# Nanobody substitutions at the CcmA interface

The target was the bacterial cell shape determination protein CcmA.

Target sequence: MIKRVLKKPKEEGGENSEALISGLLGTGSRFEGRISFSGALRIDGVVHGEILCKSGWPSKVIITENAEVEANIVADEVIVSGSLCGNIKAIDRLELRAPGRIEGLVYSSDFSIEDGALFQGECIMIRNLADDEKEAFKLEGFYEIHRQSSIYEDLRKD

Starting nanobody (VHH), numbered sequentially along the chain: EVQLQASGGGLVQPGGSLRLSCAASGIISSIRYMSWYRQAPGKQREVVATINTHGFTRYQDSVEGRFTISRDMAKNTVYLQMNSLKPEDTAVYFCNALNFDGPPEQYWGQGTQVTVSS

Predicted complex (target, then binder):
Amino acid sequence: MIKRVLKKPKEEGGENSEALISGLLGTGSRFEGRISFSGALRIDGVVHGEILCKSGWPSKVIITENAEVEANIVADEVIVSGSLCGNIKAIDRLELRAPGRIEGLVYSSDFSIEDGALFQGECIMIRNLADDEKEAFKLEGFYEIHRQSSIYEDLRKD
Amino acid sequence: EVQLQASGGGLVQPGGSLRLSCAASGIISSIRYMSWYRQAPGKQREVVATINTHGFTRYQDSVEGRFTISRDMAKNTVYLQMNSLKPEDTAVYFCNALNFDGPPEQYWGQGTQVTVSS
């Protein structure tokens, strides 16, 4: 008779699209520019510029021990074991693991620092932002509103 | 495993509204993101909206301002309120749960058809 053994529903929703697309910038790689991504992005090399998640897509950035990143970052999760300098918007959480180093401004809902890691800068918890600040946070985080970004800088020069 | 049950699709005229629901059950403690995706015939599946455990929401540009994702933590249910519907919103809508701990794992619900016809 009909015997359907459904092991896993991996293919149930389609075959072309997935939130798990992974990227890798390996050891010895050097990139300067803007990275737009979804899913998980692992960085073992050198990045200067911007690392921005695609609108709506869940995202995770992993900066490993040998990585050197000087960039503005927007993602849901950011895990740092290497060197990171910049403005970091880790919407859901930021983990700073030993021997990692972060210098800059952090916005996050959850920020953890492992013993032996170094943080130098400010951390602003997203839950403490007013609703209008959350809208501005979103606009600023995507860097697609050039003129609004300039106005933002003027408003925050204190 | 995680099981997702989506419902609430249907046929609606342009400008109308629908509300989708997705109930999650099973081992859900590691699920940090719930999302709605959609897939029109012949198209790739695309994210529509995502909500995290802190209630922060993110939207595809084409639906921002018209769609609202929300959740009821007591019922482990995620909703998608769809307003000002357009024919281009016609698709099968899927609920998704994502675990980013370790290797990323995702779980899909059965699709629910949304048809916007003039």

Every structure and binding outcome described here was predicted by computation, and none was measured.

## CDR2 and CDR3 contacts

Round 1 changed the binder's H to N at position 54 in CDR2 and P to F at position 104 in CDR3. Predicted binding worsened relative to the starting design, which served as the baseline. H54 had hydrogen-bonded to target D92 and rested against target S109, while P104 had lain against target L20. The variant could not be placed reliably, so its contacts were unknown, and neither substitution could be blamed alone.

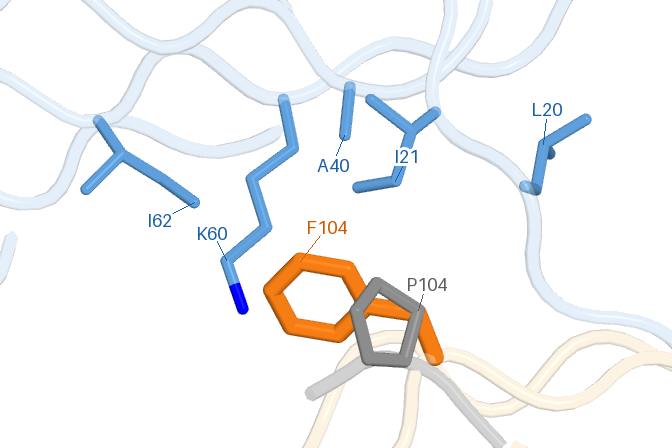
P to F at position 104 near target L20, I21 and K60, with the old side chain in gray, the new one in orange and target residues in blue. These views use one predicted model apiece and draw its polar contacts as dashes; the discussion ignores those that don't recur across predictions.

Round 2 combined F to N at position 100 with D to L at position 101, both in CDR3. Against the baseline, the predicted outcome was a large loss. F100 had nestled against target P58, S59, K60 and E77, with a hydrogen bond from its backbone to K60, and D101 had formed a salt bridge with target R93. No dependable model of the complex emerged. Losing the aromatic ring, the negative charge or both could have accounted for the result.

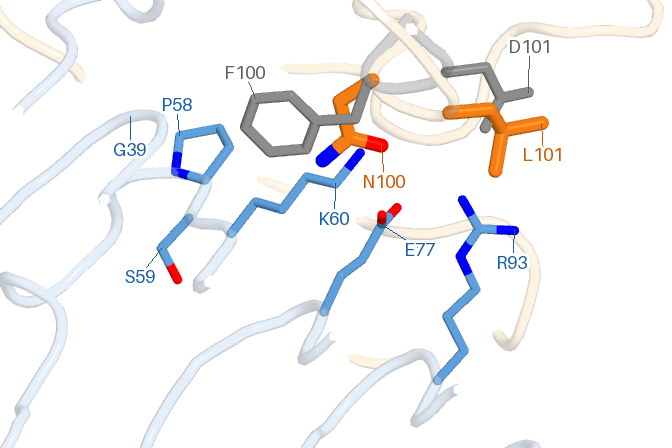
F to N at position 100 and D to L at position 101, overlaid on the baseline pose near target P58, K60, E77 and R93.

Round 3 made two CDR2 substitutions, H to K at position 54 and Y to W at position 59. The variant was predicted to bind about as tightly as the baseline, which stayed in place. K54 kept the histidine's partner, target D92, through a salt bridge and a hydrogen bond to its backbone. Y59 had made a backbone hydrogen bond to target S55, whereas W59 only grazed target S55 and G56. The binder also moved, and its F56 lost contact with target F137. Lysine seemed compatible with the nearby aspartate, although a gain at one position could have hidden a loss at the other.

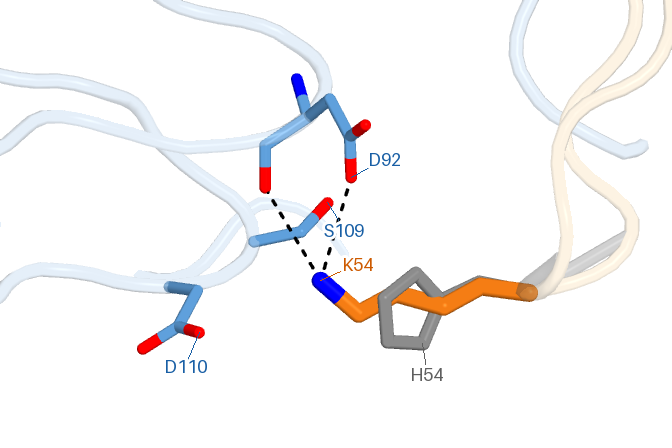
H to K at position 54 beside target D92, S109 and D110, with the baseline binder overlaid on the new pose.

Round 4 changed F to R at position 100 alone, and predicted binding worsened sharply. The phenylalanine's contacts along target P58 to K60 had no trustworthy counterpart, since the variant's placement was uncertain. A flexible, positively charged side chain was probably a poor replacement for a flat nonpolar ring, particularly next to target K60.

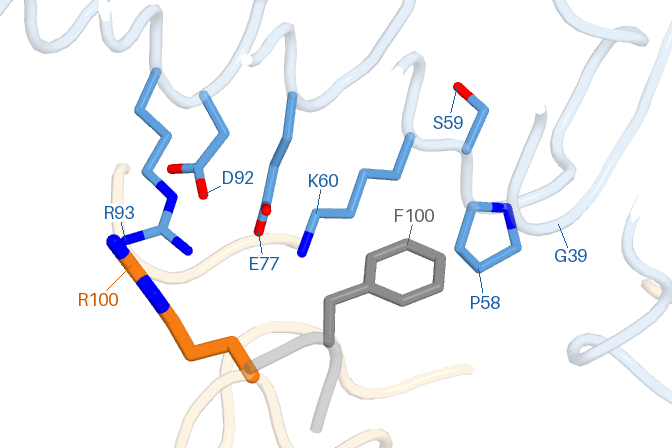
F to R at position 100, overlaid on the baseline pose among target P58, S59, K60 and E77.

## Around the target's acidic patch

Round 5 changed R to Q at position 58 in CDR2. The computed binding outcome was a loss against the baseline. R58 had lain against target G56, hydrogen-bonded to the backbone of target W57 and formed a salt bridge with target D76. The variant had no well-defined position on the target. Glutamine can still donate hydrogen bonds, but it is shorter and neutral, which suggested that arginine's reach or charge mattered.

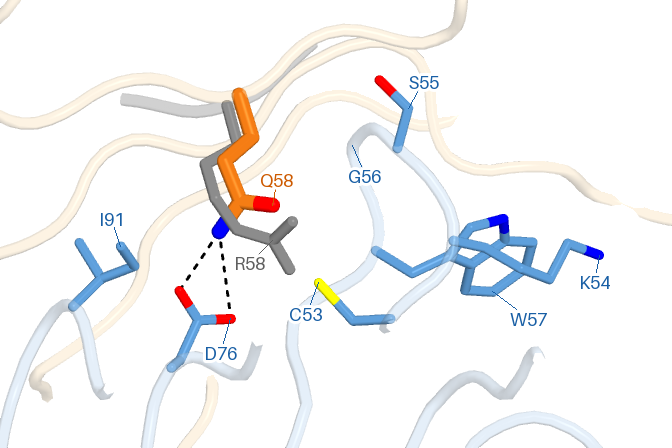
R to Q at position 58, with target G56, W57, D76 and I91.

Round 6 paired R to K at position 32 with S to E at position 35, both in CDR1. The variant was predicted to bind far less tightly than the baseline. R32 had formed salt bridges with target E77 and D92 while lying against the like-charged target R93, and S35 had only brushed target P58. The new contacts could not be established. Lysine kept the charge but may not have spanned both carboxylates as arginine's broad tip had. Glutamate also added bulk and negative charge where a small serine had been, so either substitution could have been responsible.

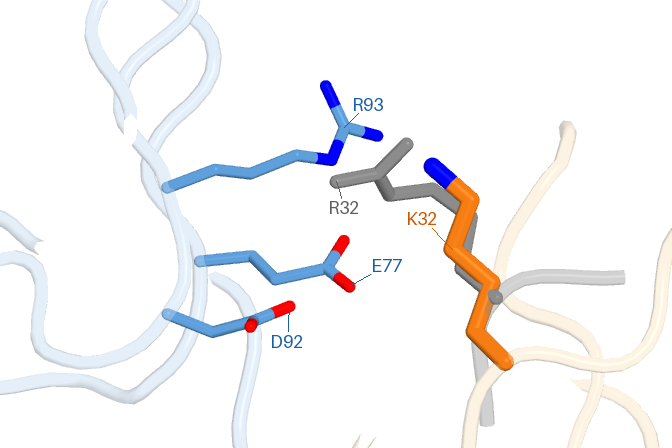
R to K at position 32, with target E77, D92 and R93.

Round 7 changed Y to F at position 33 in CDR1 and R to M at position 58. Modelled binding became much worse. Y33 had sat against target D76, E77 and D92 and hydrogen-bonded to the latter two. Phenylalanine lacks tyrosine's hydroxyl, and methionine cannot reproduce the salt bridge from R58 to target D76. Although the resulting complex was too uncertain to inspect, a plausible reading was that the acidic patch had lost polar partners.

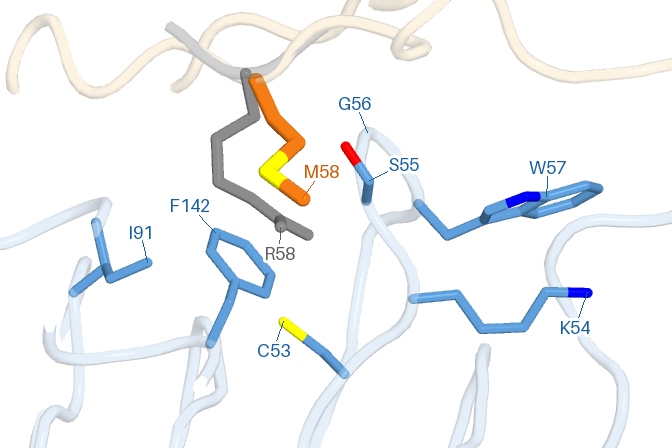
R to M at position 58, overlaid on the baseline pose near target G56, W57 and I91.

Round 8 changed Y to R at position 33 and R to L at position 58. The predicted outcome was a large loss relative to the baseline. Arginine at 33 offered a positive charge to the acidic patch but gave up the ring that had fitted against it. Leucine at 58 had no side-chain group to bond with target D76 or the W57 backbone. With no reliable structure, the cause stayed open, but moving the positive charge from one position to the other had not been enough.

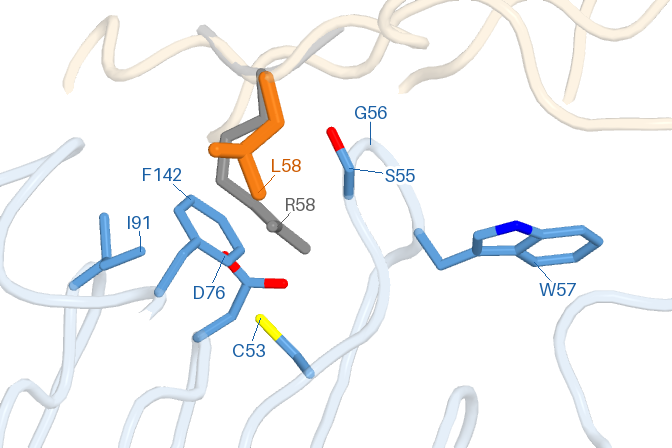
R to L at position 58, overlaid on the baseline pose near target G56, W57, D76 and I91.

Round 9 changed R to Q at position 32 alone. This variant was expected to bind less tightly than the baseline. Neutral glutamine removed the like-charge pairing with target R93, but also any possibility of salt bridges to target E77 and D92. Its own contacts were unresolved. The result suggested that the two attractions had outweighed the nearby repulsion.

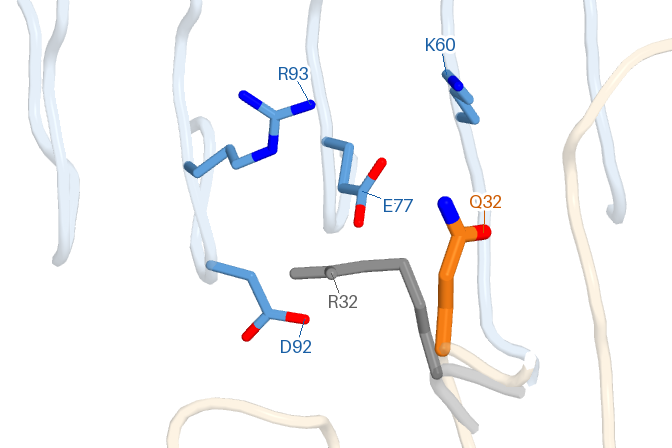
R to Q at position 32, with target K60, E77, D92 and R93.

Round 10 combined R to S at position 58 with L to V at position 98 in CDR3, and predicted binding fell steeply. Serine lacked the length and charge with which R58 had reached target D76, and valine shortened a side chain that had touched target P58. The variant did not settle into a credible arrangement. The loss was larger than with glutamine at 58, but serine, valine or both could have made that difference.

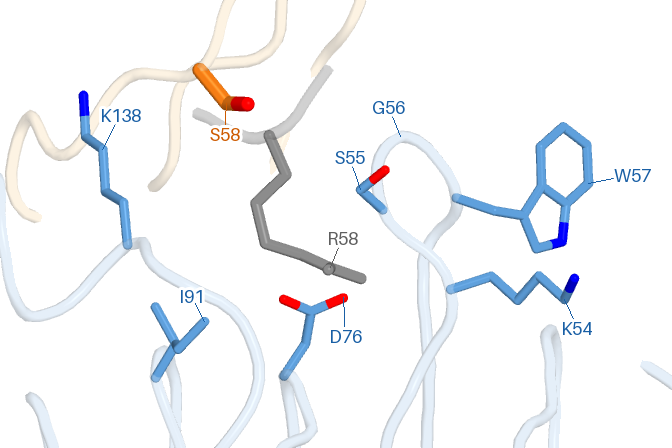
R to S at position 58, with target G56, W57, D76 and I91.

## Along the CDR3 loop

Round 11 changed F to I at position 100. Against the baseline, still the starting design, the computed outcome was a large loss. Isoleucine kept the position hydrophobic, yet no firm replacement for the ring's contacts with target P58, S59, K60 and E77 could be identified. Together with the asparagine and arginine variants, this suggested that the site depended on phenylalanine's size and flat shape.

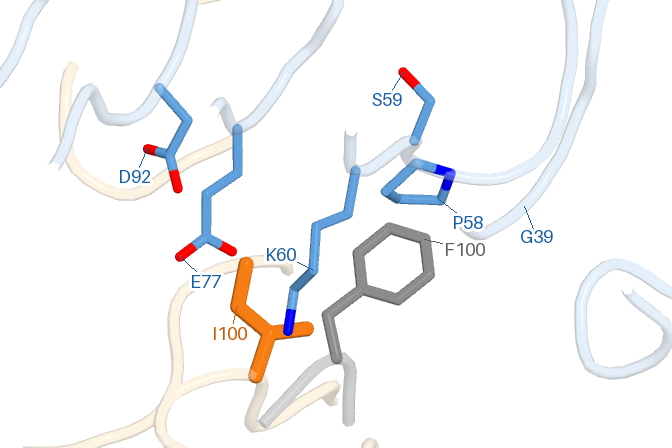
F to I at position 100, with target G39, P58, S59, K60 and E77.

Round 12 changed E to N at position 105. The variant was predicted to bind more tightly and became the new baseline. E105 had made no consistent target contact, and N105 only skimmed target N16, A19 and L20. The binder repositioned, giving its D101 a salt bridge with target K60 while bringing it near the like-charged target E77. Binder F100 lost its backbone hydrogen bond to target K60, and binder P104 and Q106 drew away from target L20. These mixed changes did not clearly explain the gain, though removing a negative charge may have let the loop settle more favorably.

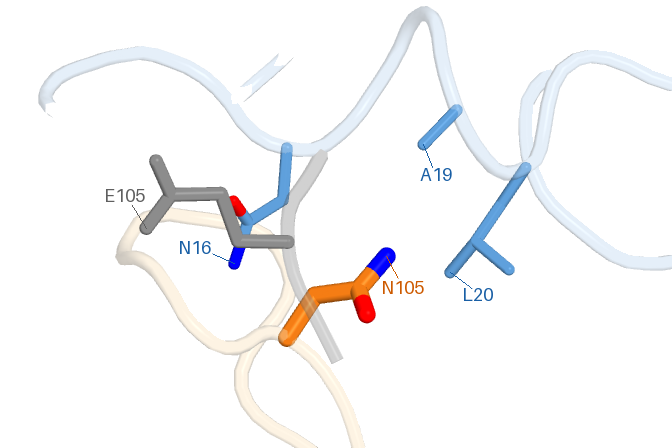
E to N at position 105, with target N16, A19 and L20.

Round 13 changed P to G at position 104 on the baseline carrying N105. Predicted binding worsened. P104 had no lasting target contact in this baseline, and G104 made only a glancing approach to target E18 as the binder shifted. Direct contacts therefore explained little. Proline restricts the backbone while glycine frees it, so P104 may have helped hold CDR3 in shape, a reading also consistent with round 1.

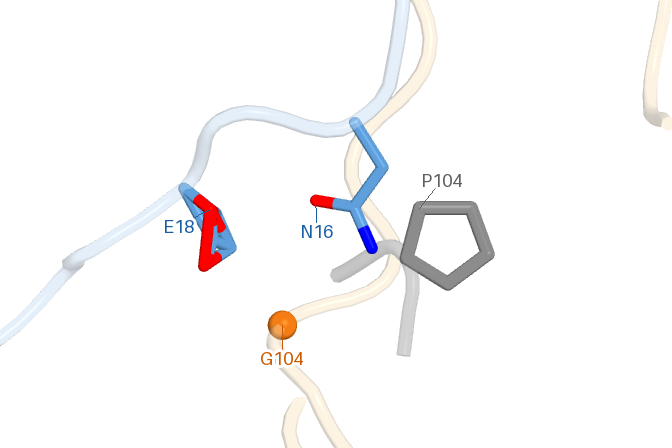
P to G at position 104 near target N16 and E18, with the baseline binder overlaid on the new pose.

## The surface around target I91, D92 and P58

Round 14 changed Y to I at position 33. The modelled binding outcome was a large loss against the baseline. I33 still touched target D76, E77 and D92, but the tyrosine's hydrogen bonds to E77 and D92 were gone. As the binder moved, its R32 lost the salt bridge to target E77, its T50 lost a hydrogen bond to the target G56 backbone, and its H54 lost one to target D92. The return of F100's backbone bond to target K60 and Q106's contact with target L20 did not compensate. Tyrosine's combination of ring and hydroxyl probably anchored this polar network, which also fitted the phenylalanine and arginine variants.

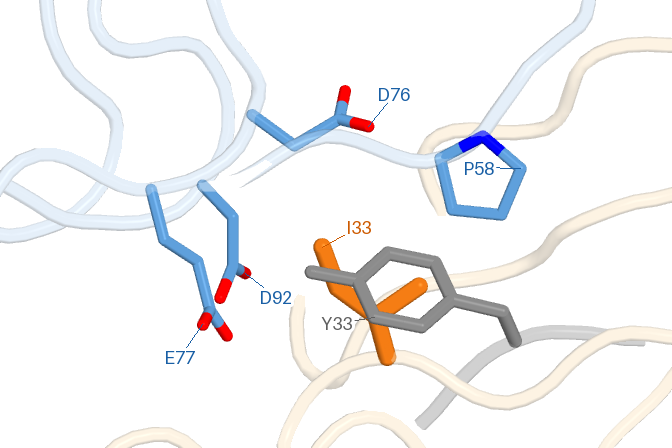
Y to I at position 33, with target P58, D76, E77 and D92.

Round 15 made two CDR2 substitutions, I to L at position 51 and F to I at position 56. The variant was predicted to bind more tightly than the baseline, and both substitutions were carried forward alongside N105. Position 51 had no stable target contact before or after. I56 met the same hydrophobic pair as F56, target I91 and I126, while a change in the binder's placement restored its Q106 to target L20. Isoleucine may have fitted that pair better, or L51 may have adjusted the loop from within, but the contacts did not distinguish these explanations.

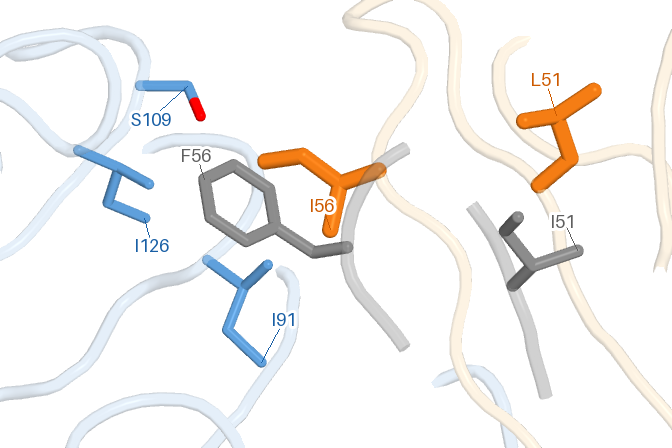
F to I at position 56 and I to L at position 51, with target I91, S109 and I126.

Round 16 changed I to V at position 56 and L to K at position 98. Predicted binding worsened greatly, and the baseline was retained. The shorter V56 kept contact with target I91 but no longer reached target I126. K98 touched target L20 and P58 as L98 had, but brought a charge to those nonpolar partners. The binder shifted, adding contacts from its R32 to target R93 and its Y33 to target P58. Reduced hydrophobic contact, the cost of partly burying a lysine, or both could have caused the loss.

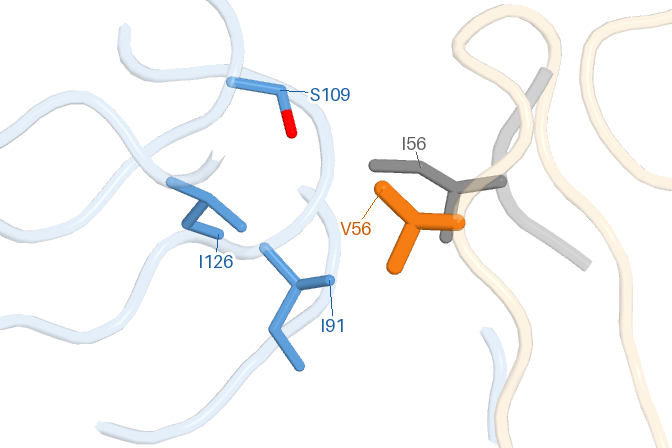
I to V at position 56, with target I91, S109 and I126.

## The whole interface

The best design came from round 15 and was predicted to bind far better than the start. It carried I to L at position 51, F to I at position 56 and E to N at position 105, and its interface was modelled with confidence.

Final sequence: EVQLQASGGGLVQPGGSLRLSCAASGIISSIRYMSWYRQAPGKQREVVATLNTHGITRYQDSVEGRFTISRDMAKNTVYLQMNSLKPEDTAVYFCNALNFDGPPNQYWGQGTQVTVSS

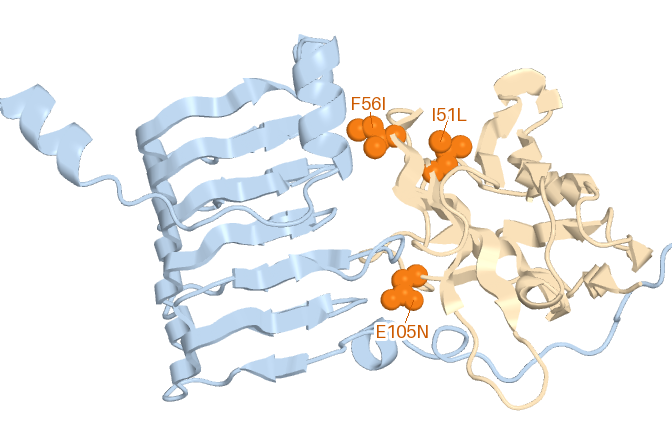
The whole final complex, with the target in pale blue, the binder in pale orange and side chains that differ from the start as orange spheres.

The predictions favored a binder that met the target's acidic D76, E77 and D92 with arginines at positions 32 and 58 and a tyrosine at 33. Histidine at 54 added a hydrogen bond to this patch, and lysine appeared tolerable there in a paired substitution. In CDR3, they favored phenylalanine at 100 against target P58 to K60, proline at 104 and neutral asparagine over glutamate at 105.

Other preferences rested on paired substitutions and were less certain: isoleucine at 56 reaching target I91 and I126, accompanied by leucine at 51; leucine at 98 against target L20 and P58; and aspartate at 101 pairing with target K60 and R93. The binder's framework also made contacts that were never varied, with Y37 and V47 against target W57, D61 bonded to target S55, and R45 and F94 against target P9.

The predictions argued against neutralizing either arginine, replacing the rings at 33 or 100 even with hydrophobic isoleucine, or putting glycine at 104. More tentatively, they disfavored shortening position 56 to valine or placing a smaller or charged side chain at 98.